The target is a DUF3299 domain-containing protein from Bacteroidota.

Target sequence: MRRLLFILFLSIAIPGSAQTKITWTTLQDVRFTEKYSEEEEANFFFPHFGSKVQALEGKEVYLKGYILALDPIDNYYLLSKSPMASCFFCGMGGPETVVELKLVPGSAVFEMDEVATIKGRLKLNDHDIYQCNYILEEAVPYKP

Starting nanobody, numbered sequentially along the chain: EVQLVESGGGLVQAGGSLRLSCVASGISIKRMMLAWYRQPPGNERDWVATIIGNATNYADSVKGRFTVSRDNAKNTLYLQMNSLEPEDTATYYCWDWNTRIWGQGTLVTVSS

Here is the predicted structure of the unmutated complex.
């Protein structure tokens, strides 16, 4: 008589990665078309997000870059691929090279061009022309 | 409706000075990433200067002669132009990187 040992494998659910590292190459997964808005009487570039960044929307990610300190008093910062002097706003690169930071109040104060890794929930913006196309919500400094 | 209106252009002799203004309406200038561009006659628009927060950056051709600044209370961006040269002759535009809005421009003519 062969004894059949049923070993019940209790699958230990190892917690998956809570956050995904992204890079500026990740954020290149977008193309832009120029569209005239009759309502705004202006041209602006509409983003067409690729499937890679769409799959990341709503997920917690972290990204390393240069801080652009627009209005530290009102907690208004961006994260940039490049320092201020060679950033998008000095005519270099495209809109995909900056990320708007919705920092948790009191989580940090930054200086212009400070190098930081920021963790937050990725939001894709294709409709509000007063915000960046890439946004990190509930953003905090991150030390892996 | 967001609008940018430039003023302060005119005719000036070489070595002279002018201050250009760009008045923003429809949004606080604190929310705008503003730059100055210029278009020389018969040429493309060239980047001149950018201000982000308290940080500034300039094209090499204007460093030391031009100063960008802003007055948040007046919702106004300024370009102080000193030691003007005939090569500075252009229509000067302010530009918002966030909304992609141009002003109508103000003409600066520098005579020799």
């Amino acid at each position: 008589m062969r004894r059949l040992l049923f070993i019940l494998f209790l699958s230990i659910a190892i917690p998956g990665s809570a956050q995904t590292k992204i890079t500026w190459t990740t954020l290149q997964d977008v193309r832009f078309t120029e569209k005239y808005s009759e309502e705004e009487e202006a041209n602006f570039f509409f983003p067409h997000f690729g499937s890679k960044v769409q799959a990341l929307e709503g997920k917690e990610v972290y990204l390393k870059g240069y801080i652009l300190a627009l209005d530290p008093i009102d907690n208004y910062y961006l994260l940039s691929k490049s320092p201020m002097a060679s950033c998008f706003f000095c005519g270099m690169g495209g809109p995909e090279t900056v990320v708007e930071l919705k920092l948790v109040p009191g989580s940090a104060v930054f200086e212009m061009d400070e190098v930081a890794t920021i963790k937050g929930r990725l939001k894709l913006n294709d409709h509000d022309i007063y915000q960046c196309n890439y946004i990190l919500e509930e953003a905090v400094p991150y030390k892996p | 409706e967001v609008q940018l209106v430039e003023s302060g252009g005119g005719l000036v002799q070489a070595g002279g000075s002018l201050r250009l203004s760009c008045v923003a309406s429809g949004i606080s200038i604190k929310r705008m990433m503003l730059a100055w561009y210029r278009q020389p006659p018969g040429n493309e628009r060239d980047w001149v200067a950018t201000i982000i927060g308290n940080a500034t950056n300039y094209a090499d051709s204007v460093k030391g002669r031009f100063t960008v600044s802003r007055d948040n209370a007046k919702n106004t961006l300024y370009l102080q132009m000193n030691s003007l040269e005939p090569e500075d002759t252009a229509t000067y535009y302010c530009w918002d990187w966030n909304t992609r809005i141009w002003g109508q421009g103000t003409l600066v003519t520098v005579s020799s």

All structures and effects on binding described here come from computational prediction, and none has been measured in the laboratory.

The first variant is M33I, in CDR1 of the binder, where the methionine lies against the target's hydrophobic L70, L78 and F89. The change is predicted to improve binding, and the variant becomes the baseline on which further changes are made. I33 keeps target L70 and F89 but no longer reaches L78, and binder V2 loses contact with target Y130. A shorter, branched side chain may fit this patch with less loss of flexibility, though the contacts alone do not explain the gain.

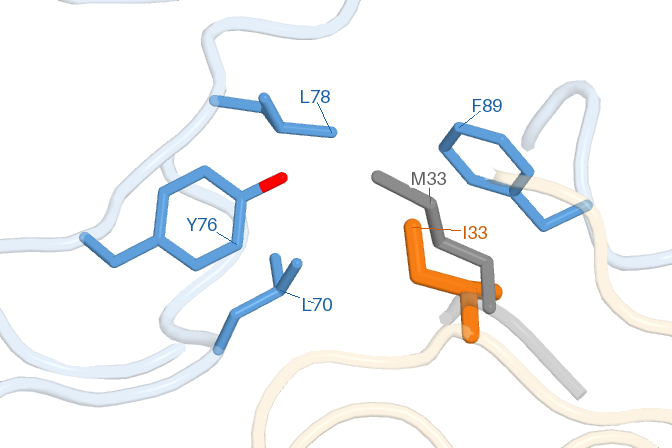
M33I with target L70, L78 and F89, showing the old side chain in gray, the new one in orange and the target's residues in blue. Each close-up shows one of several predicted models, with close polar atoms joined by dashes; only those that persist from model to model count as bonds in the text.

N57K alters a CDR2 asparagine that touches target M84, A85 and C90 and hydrogen-bonds to the backbone of A85. This variant is expected to be a weaker binder and is set aside. Lysine touches the same residues but lacks the hydrogen bond. That loss probably outweighs the contacts that binder V2 and I27 gain with target Y130.

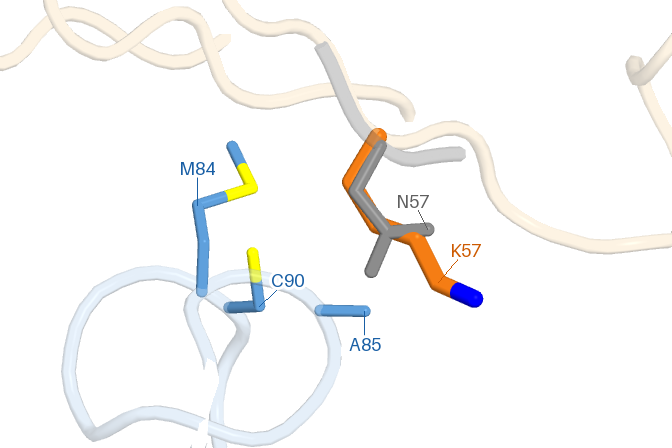
N57K beside target M84, A85 and C90.

G53Y puts an aromatic ring on a CDR2 glycine that only grazes target A69 and L70. The modelled interface deteriorates, so glycine stays. The tyrosine reaches target P72, while binder R100 loses its contact with target F44. Making room for the ring may disturb the fit elsewhere.

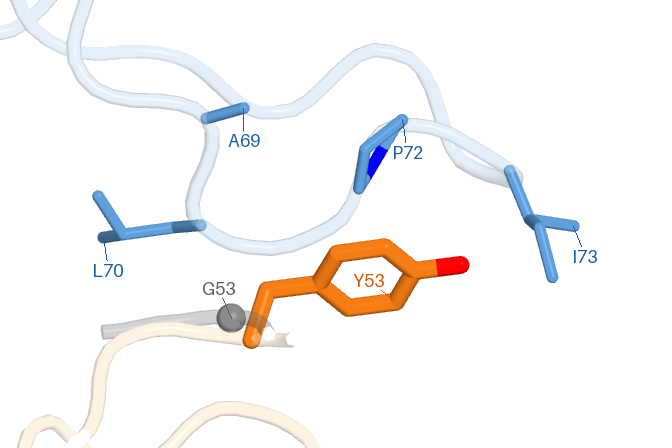
G53Y near target A69, L70 and P72.

I52A/N98L changes two loops at once. In CDR2, I52 rests against target L68, L70, M84, F89 and M112, and in CDR3, N98 only skims target Y76, I129 and Y130. The variant is predicted to bind better, and both changes join the baseline.

A52 retains only target M84, and L98 meets target L78. The nanobody settles differently: its E1 and V2 engage target E40, and V2 returns to target Y130, while its T50 gives up a hydrogen bond to the backbone of target F89. Less bulk in CDR2 and a new hydrophobic contact in CDR3 may together favor this placement, but this variant cannot divide the credit.

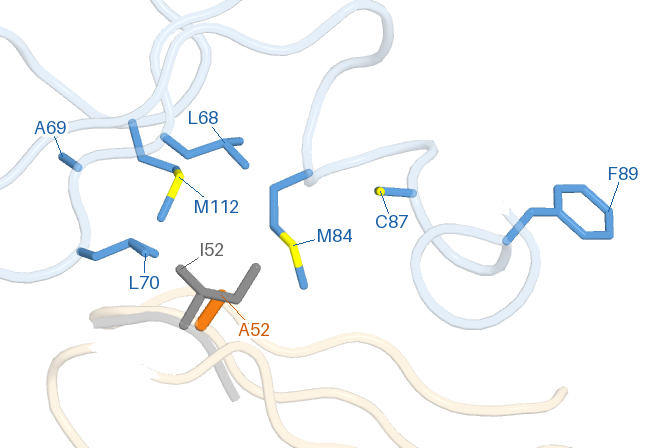
I52A among target L68, L70, M84, F89 and M112.

G53L/L98Q replaces the glycine at the edge of target A69, L70 and M112, along with the leucine on target L78. The pair is predicted to weaken binding greatly and is dropped. L53 touches target L70, Q98 contacts target Y130 instead of L78, and the binder shifts, losing its N-terminal contacts with target E40. Added bulk at 53, polarity at 98 or both could be responsible.

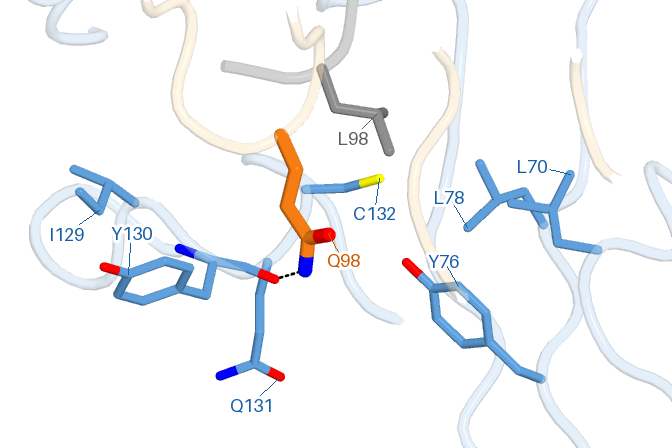
L98Q with target L70, Y76, L78 and Y130.

I33M restores the starting methionine where isoleucine now touches target L70. The result is expected to be a much weaker binder, and I33 remains. Methionine again spans target L70, L78 and F89, but binder L98 loses target L78 and binder W97 loses target G93 and G94. The longer side chain seems to compete with L98 for the same surface, which would explain why methionine costs more here than in the starting design.

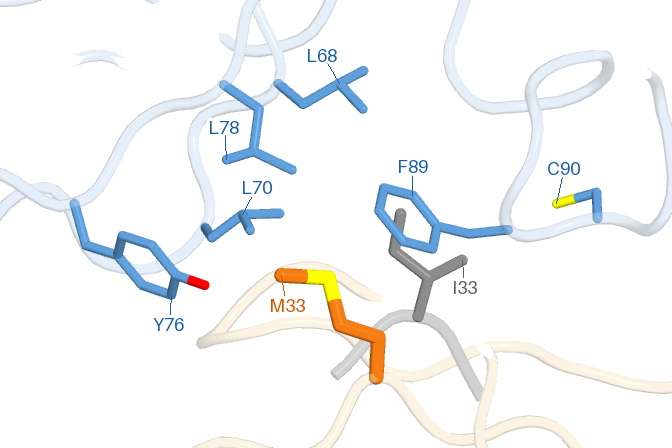
I33M facing target L70, L78 and F89.

R31G/I51K combines a change in CDR1, where R31 leans on target Y76, with one in CDR2, where I51 has only marginal contact with target M84. The modelled interface deteriorates sharply, and neither change is kept. G31 hardly reaches the target, K51 finds no consistent partner, and the binder moves, with K30 less snug against target D71. Removing the arginine side chain is a plausible cause, but a lysine at 51 could also unsettle the nanobody itself.

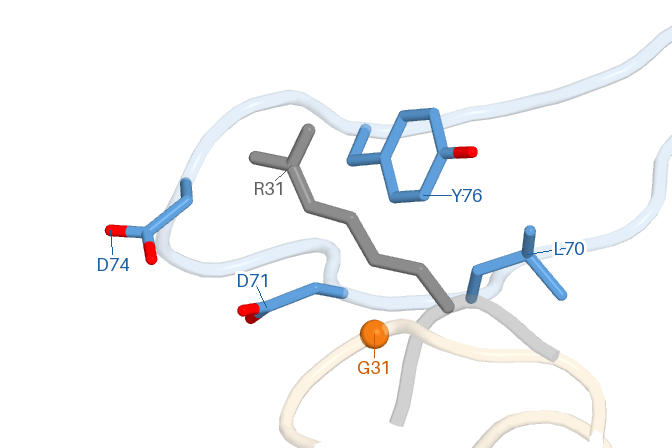
R31G next to target L70, D71, D74 and Y76.

N57K is tried on the present baseline, in which the asparagine hydrogen-bonds to the backbone of target M84 and A85. Predicted binding is essentially unchanged, and the baseline keeps N57. Here lysine preserves the bond to target A85 and lies along A85, S86 and C87. Together with the earlier N57K, this suggests that bonding to the loop's backbone matters more than which side chain provides the bond.

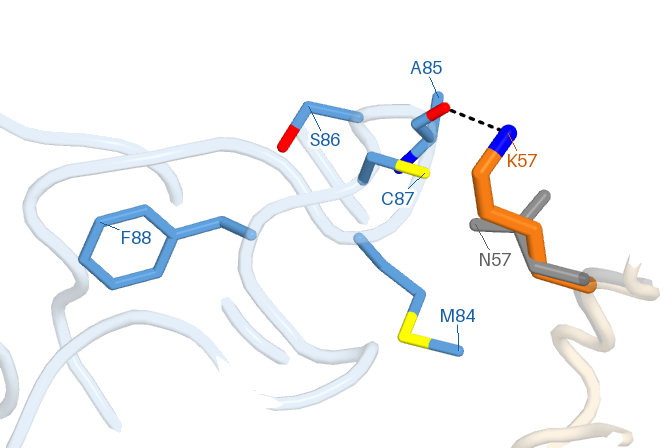
N57K along target M84, A85, S86 and C87.

M32R introduces a charge at a CDR1 position with no consistent target contact. The variant is predicted to bind about as well as the baseline and is not carried forward. R32 just brushes target Y130. Binder R31 gains salt bridges to target D71 and D74, while binder L98 trades target L78 for C132, so gains and losses may cancel.

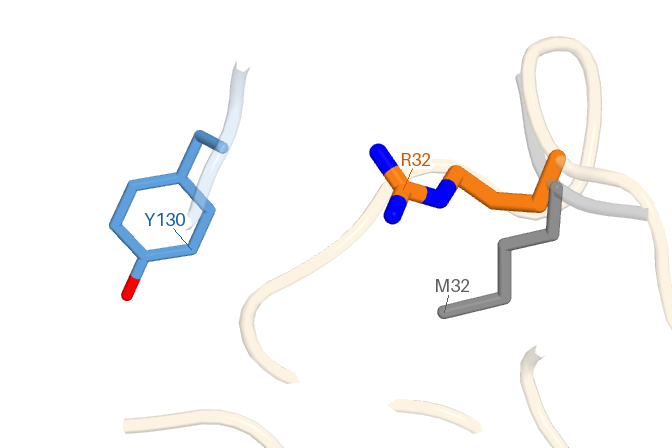
M32R and target Y130.

L98N returns the CDR3 leucine that contacts target L78 to its original asparagine. This is predicted to impair binding severely, so leucine is retained. N98 makes only a glancing contact with target F45, and the repositioned binder loses contacts with target E40 and Y130. The reversal isolates one half of I52A/N98L: with A52 present, L98 matters greatly, probably because an amide cannot replace its nonpolar contact with target L78. Whether I52A helps alone remains untested.

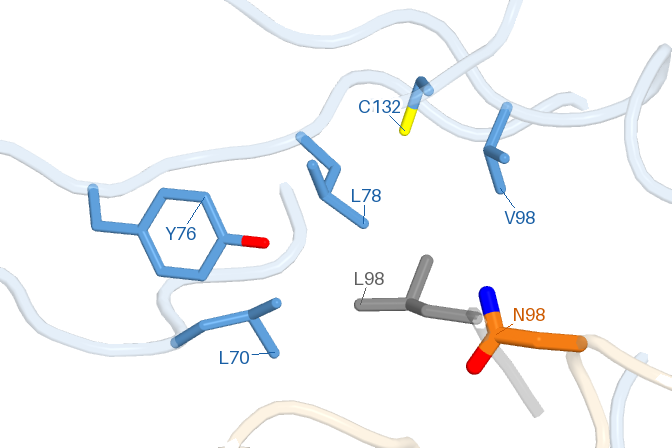
L98N amid target L70, Y76, L78 and C132.

I33N swaps the isoleucine against target L70 for a polar residue of similar size. The variant is predicted to bind far worse and is discarded. N33 touches target F89 instead, and the binder changes position, with its E1 and V2 losing their hold on target E40. An amide is probably costly to bury among these hydrophobic residues. Taken with the methionine results, position 33 appears to need a side chain that is both compact and nonpolar.

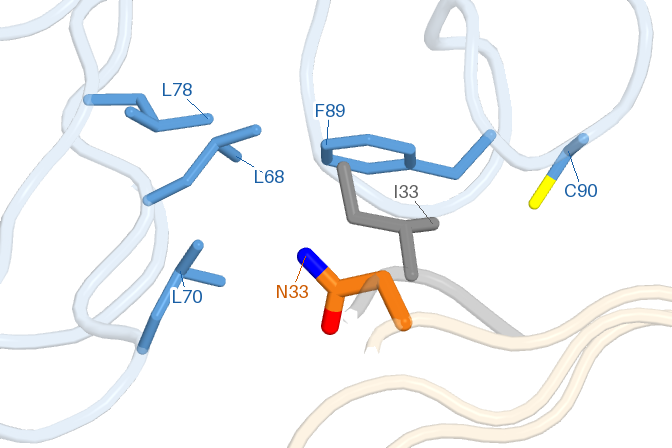
I33N surrounded by target L68, L70, L78 and F89.

R31S shortens the CDR1 arginine that lies against target Y76. A much weaker binder is expected, and R31 stays. Serine still touches target Y76, but binder V2 loses its hydrogen bond to target E40 and binder W97 its contact with target G93. The local contacts do not account for so large an effect. One possibility, which also fits R31G/I51K, is that positive charge is valuable near target D71 and D74.

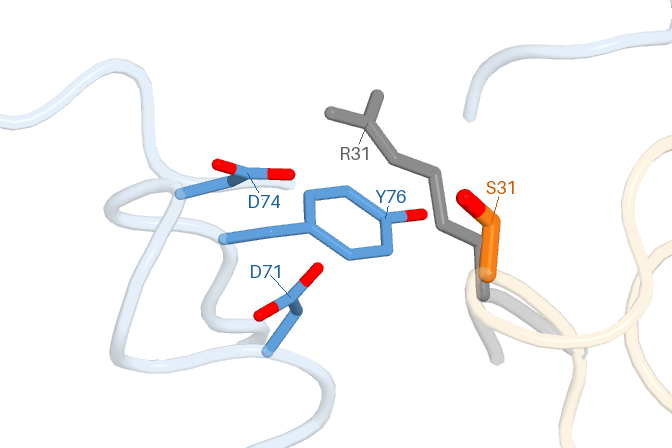
R31S beside target D71, D74 and Y76.

I101G removes a CDR3 side chain that sits on target A42 and F44. The change is predicted to weaken binding substantially and is not adopted. Glycine only skirts target N43. Binder W47 and T50 gain contacts around target F89 to G91, but binder K30 loses its salt bridge to target D71 and binder I27 leaves target Y130. The isoleucine likely anchors this edge of the interface, and glycine may also loosen CDR3.

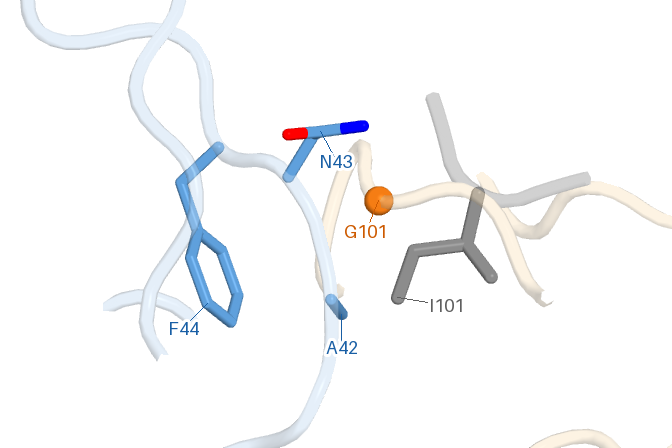
I101G opposite target A42, N43 and F44.

W97N replaces the CDR3 tryptophan that covers target G93, G94 and V98 and hydrogen-bonds to the backbone of G93. The modelled interface deteriorates markedly, leaving the baseline as it is. Asparagine touches target F89 and bonds to its backbone, while binder L98 loses target L78. A small polar group apparently cannot substitute for the broad ring, which may also help position the neighboring leucine.

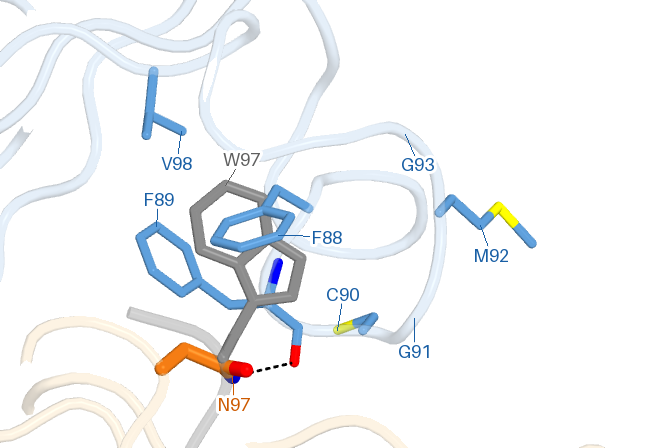
W97N with target F89, G91, G93 and V98.

T99L changes a CDR3 threonine in contact with target F44. This variant is expected to be a stronger binder and becomes the baseline. L99 itself has only faint contact with target F44 and I129. Binder R31 gains a salt bridge to target D71, while binder E1 and A55 lose target E40 and M84, respectively. The benefit may be indirect, through a small adjustment of the loops, since the leucine's own contacts do not explain it.

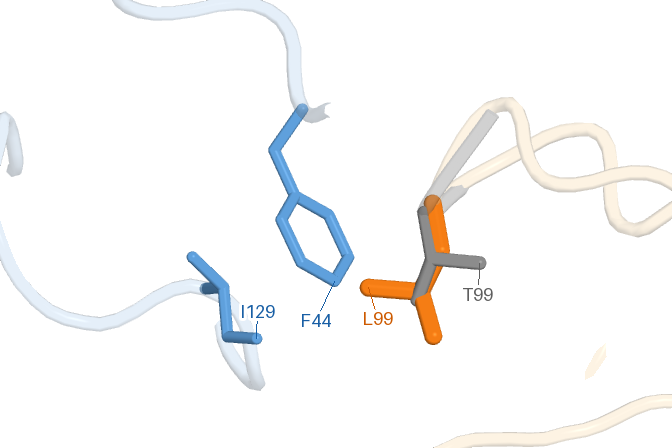
T99L near target F44 and I129.

W97F/L98Q alters adjacent CDR3 residues: the tryptophan now on target F89, G93, G94 and V98, and the leucine on target L78. Together the changes are predicted to impair binding greatly, and both are dropped. F97 keeps only target F89, Q98 scarcely meets target L70, Y76 and I129, and binder R31 loses its salt bridge. Neither change is isolated, but the result agrees with the earlier costs of shrinking 97 and making 98 polar.

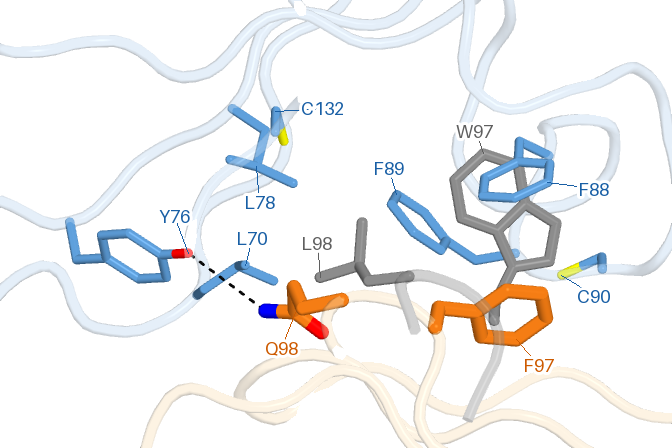
W97F/L98Q among target L70, Y76, L78 and F89.

A52F places a large ring where the CDR2 alanine touches target M84. The variant is predicted to bind much worse, so alanine stays. F52 reaches target L70, M84 and M112, but the binder is displaced. Its T50 and W97 gain hydrogen bonds to the backbone of target F89, while its R31, Y37 and W47 lose interactions with target D71, G91 and C87, respectively. The ring probably wins local contact at the expense of the wider fit.

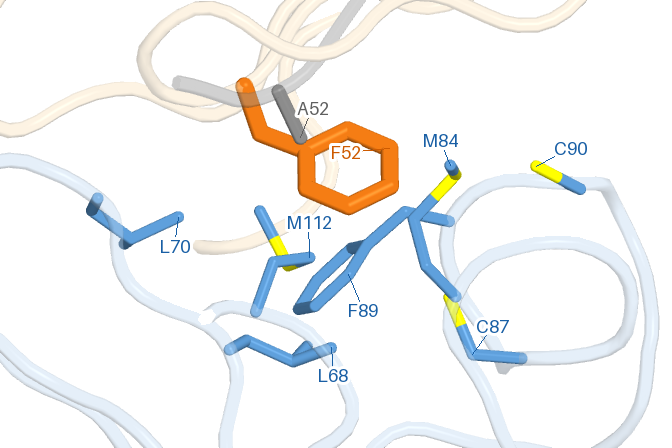
A52F against target L70, M84, F89 and M112.

G26Y adds a side chain to a CDR1 glycine at the fringe of target Y130. The modelled interface is neither clearly better nor worse, and the baseline is unchanged. Y26 rests on target Y130, while binder V2 leaves that residue and sits closer to target E40. The new contact seems merely to replace an existing one.

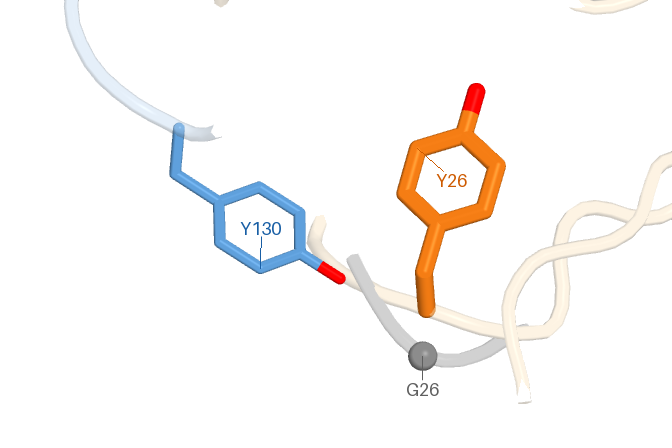
G26Y beside target Y130.

The best design overall is M33I/I52A/N98L/T99L. It is predicted to bind far better than the starting nanobody, and its interface is modelled with confidence.

Final sequence: EVQLVESGGGLVQAGGSLRLSCVASGISIKRMILAWYRQPPGNERDWVATIAGNATNYADSVKGRFTVSRDNAKNTLYLQMNSLEPEDTATYYCWDWLLRIWGQGTLVTVSS

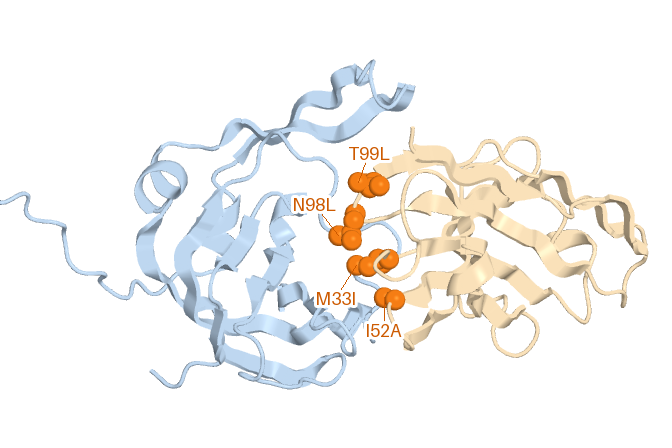
The final complex, with the target in pale blue, the binder in pale orange and the side chains that differ from the start as orange spheres.

For this target, the predictions favor a hydrophobic center made of carefully sized side chains. The binder's compact I33 meets target L70 and F89, its L98 meets target L78, and its broad W97 covers target F89, G93, G94 and V98. A small residue at binder position 52, next to target M84, suits this arrangement. Nonpolar I101 holds target F44, and leucine is preferred to threonine at 99, for reasons that are less clear.

Around that center, the predictions favor positive charge at binder positions 30 and 31, facing target D71 and D74, and a side chain at 57 that can hydrogen-bond to the target backbone at A85. They disfavor polar amides at binder positions 33, 97 and 98, methionine at 33, aromatic bulk at 52 or 53, and trimming R31 or I101. Larger side chains at 26 and 32 bring no clear predicted gain. An added contact appears worthwhile only if the rest of the interface stays well seated.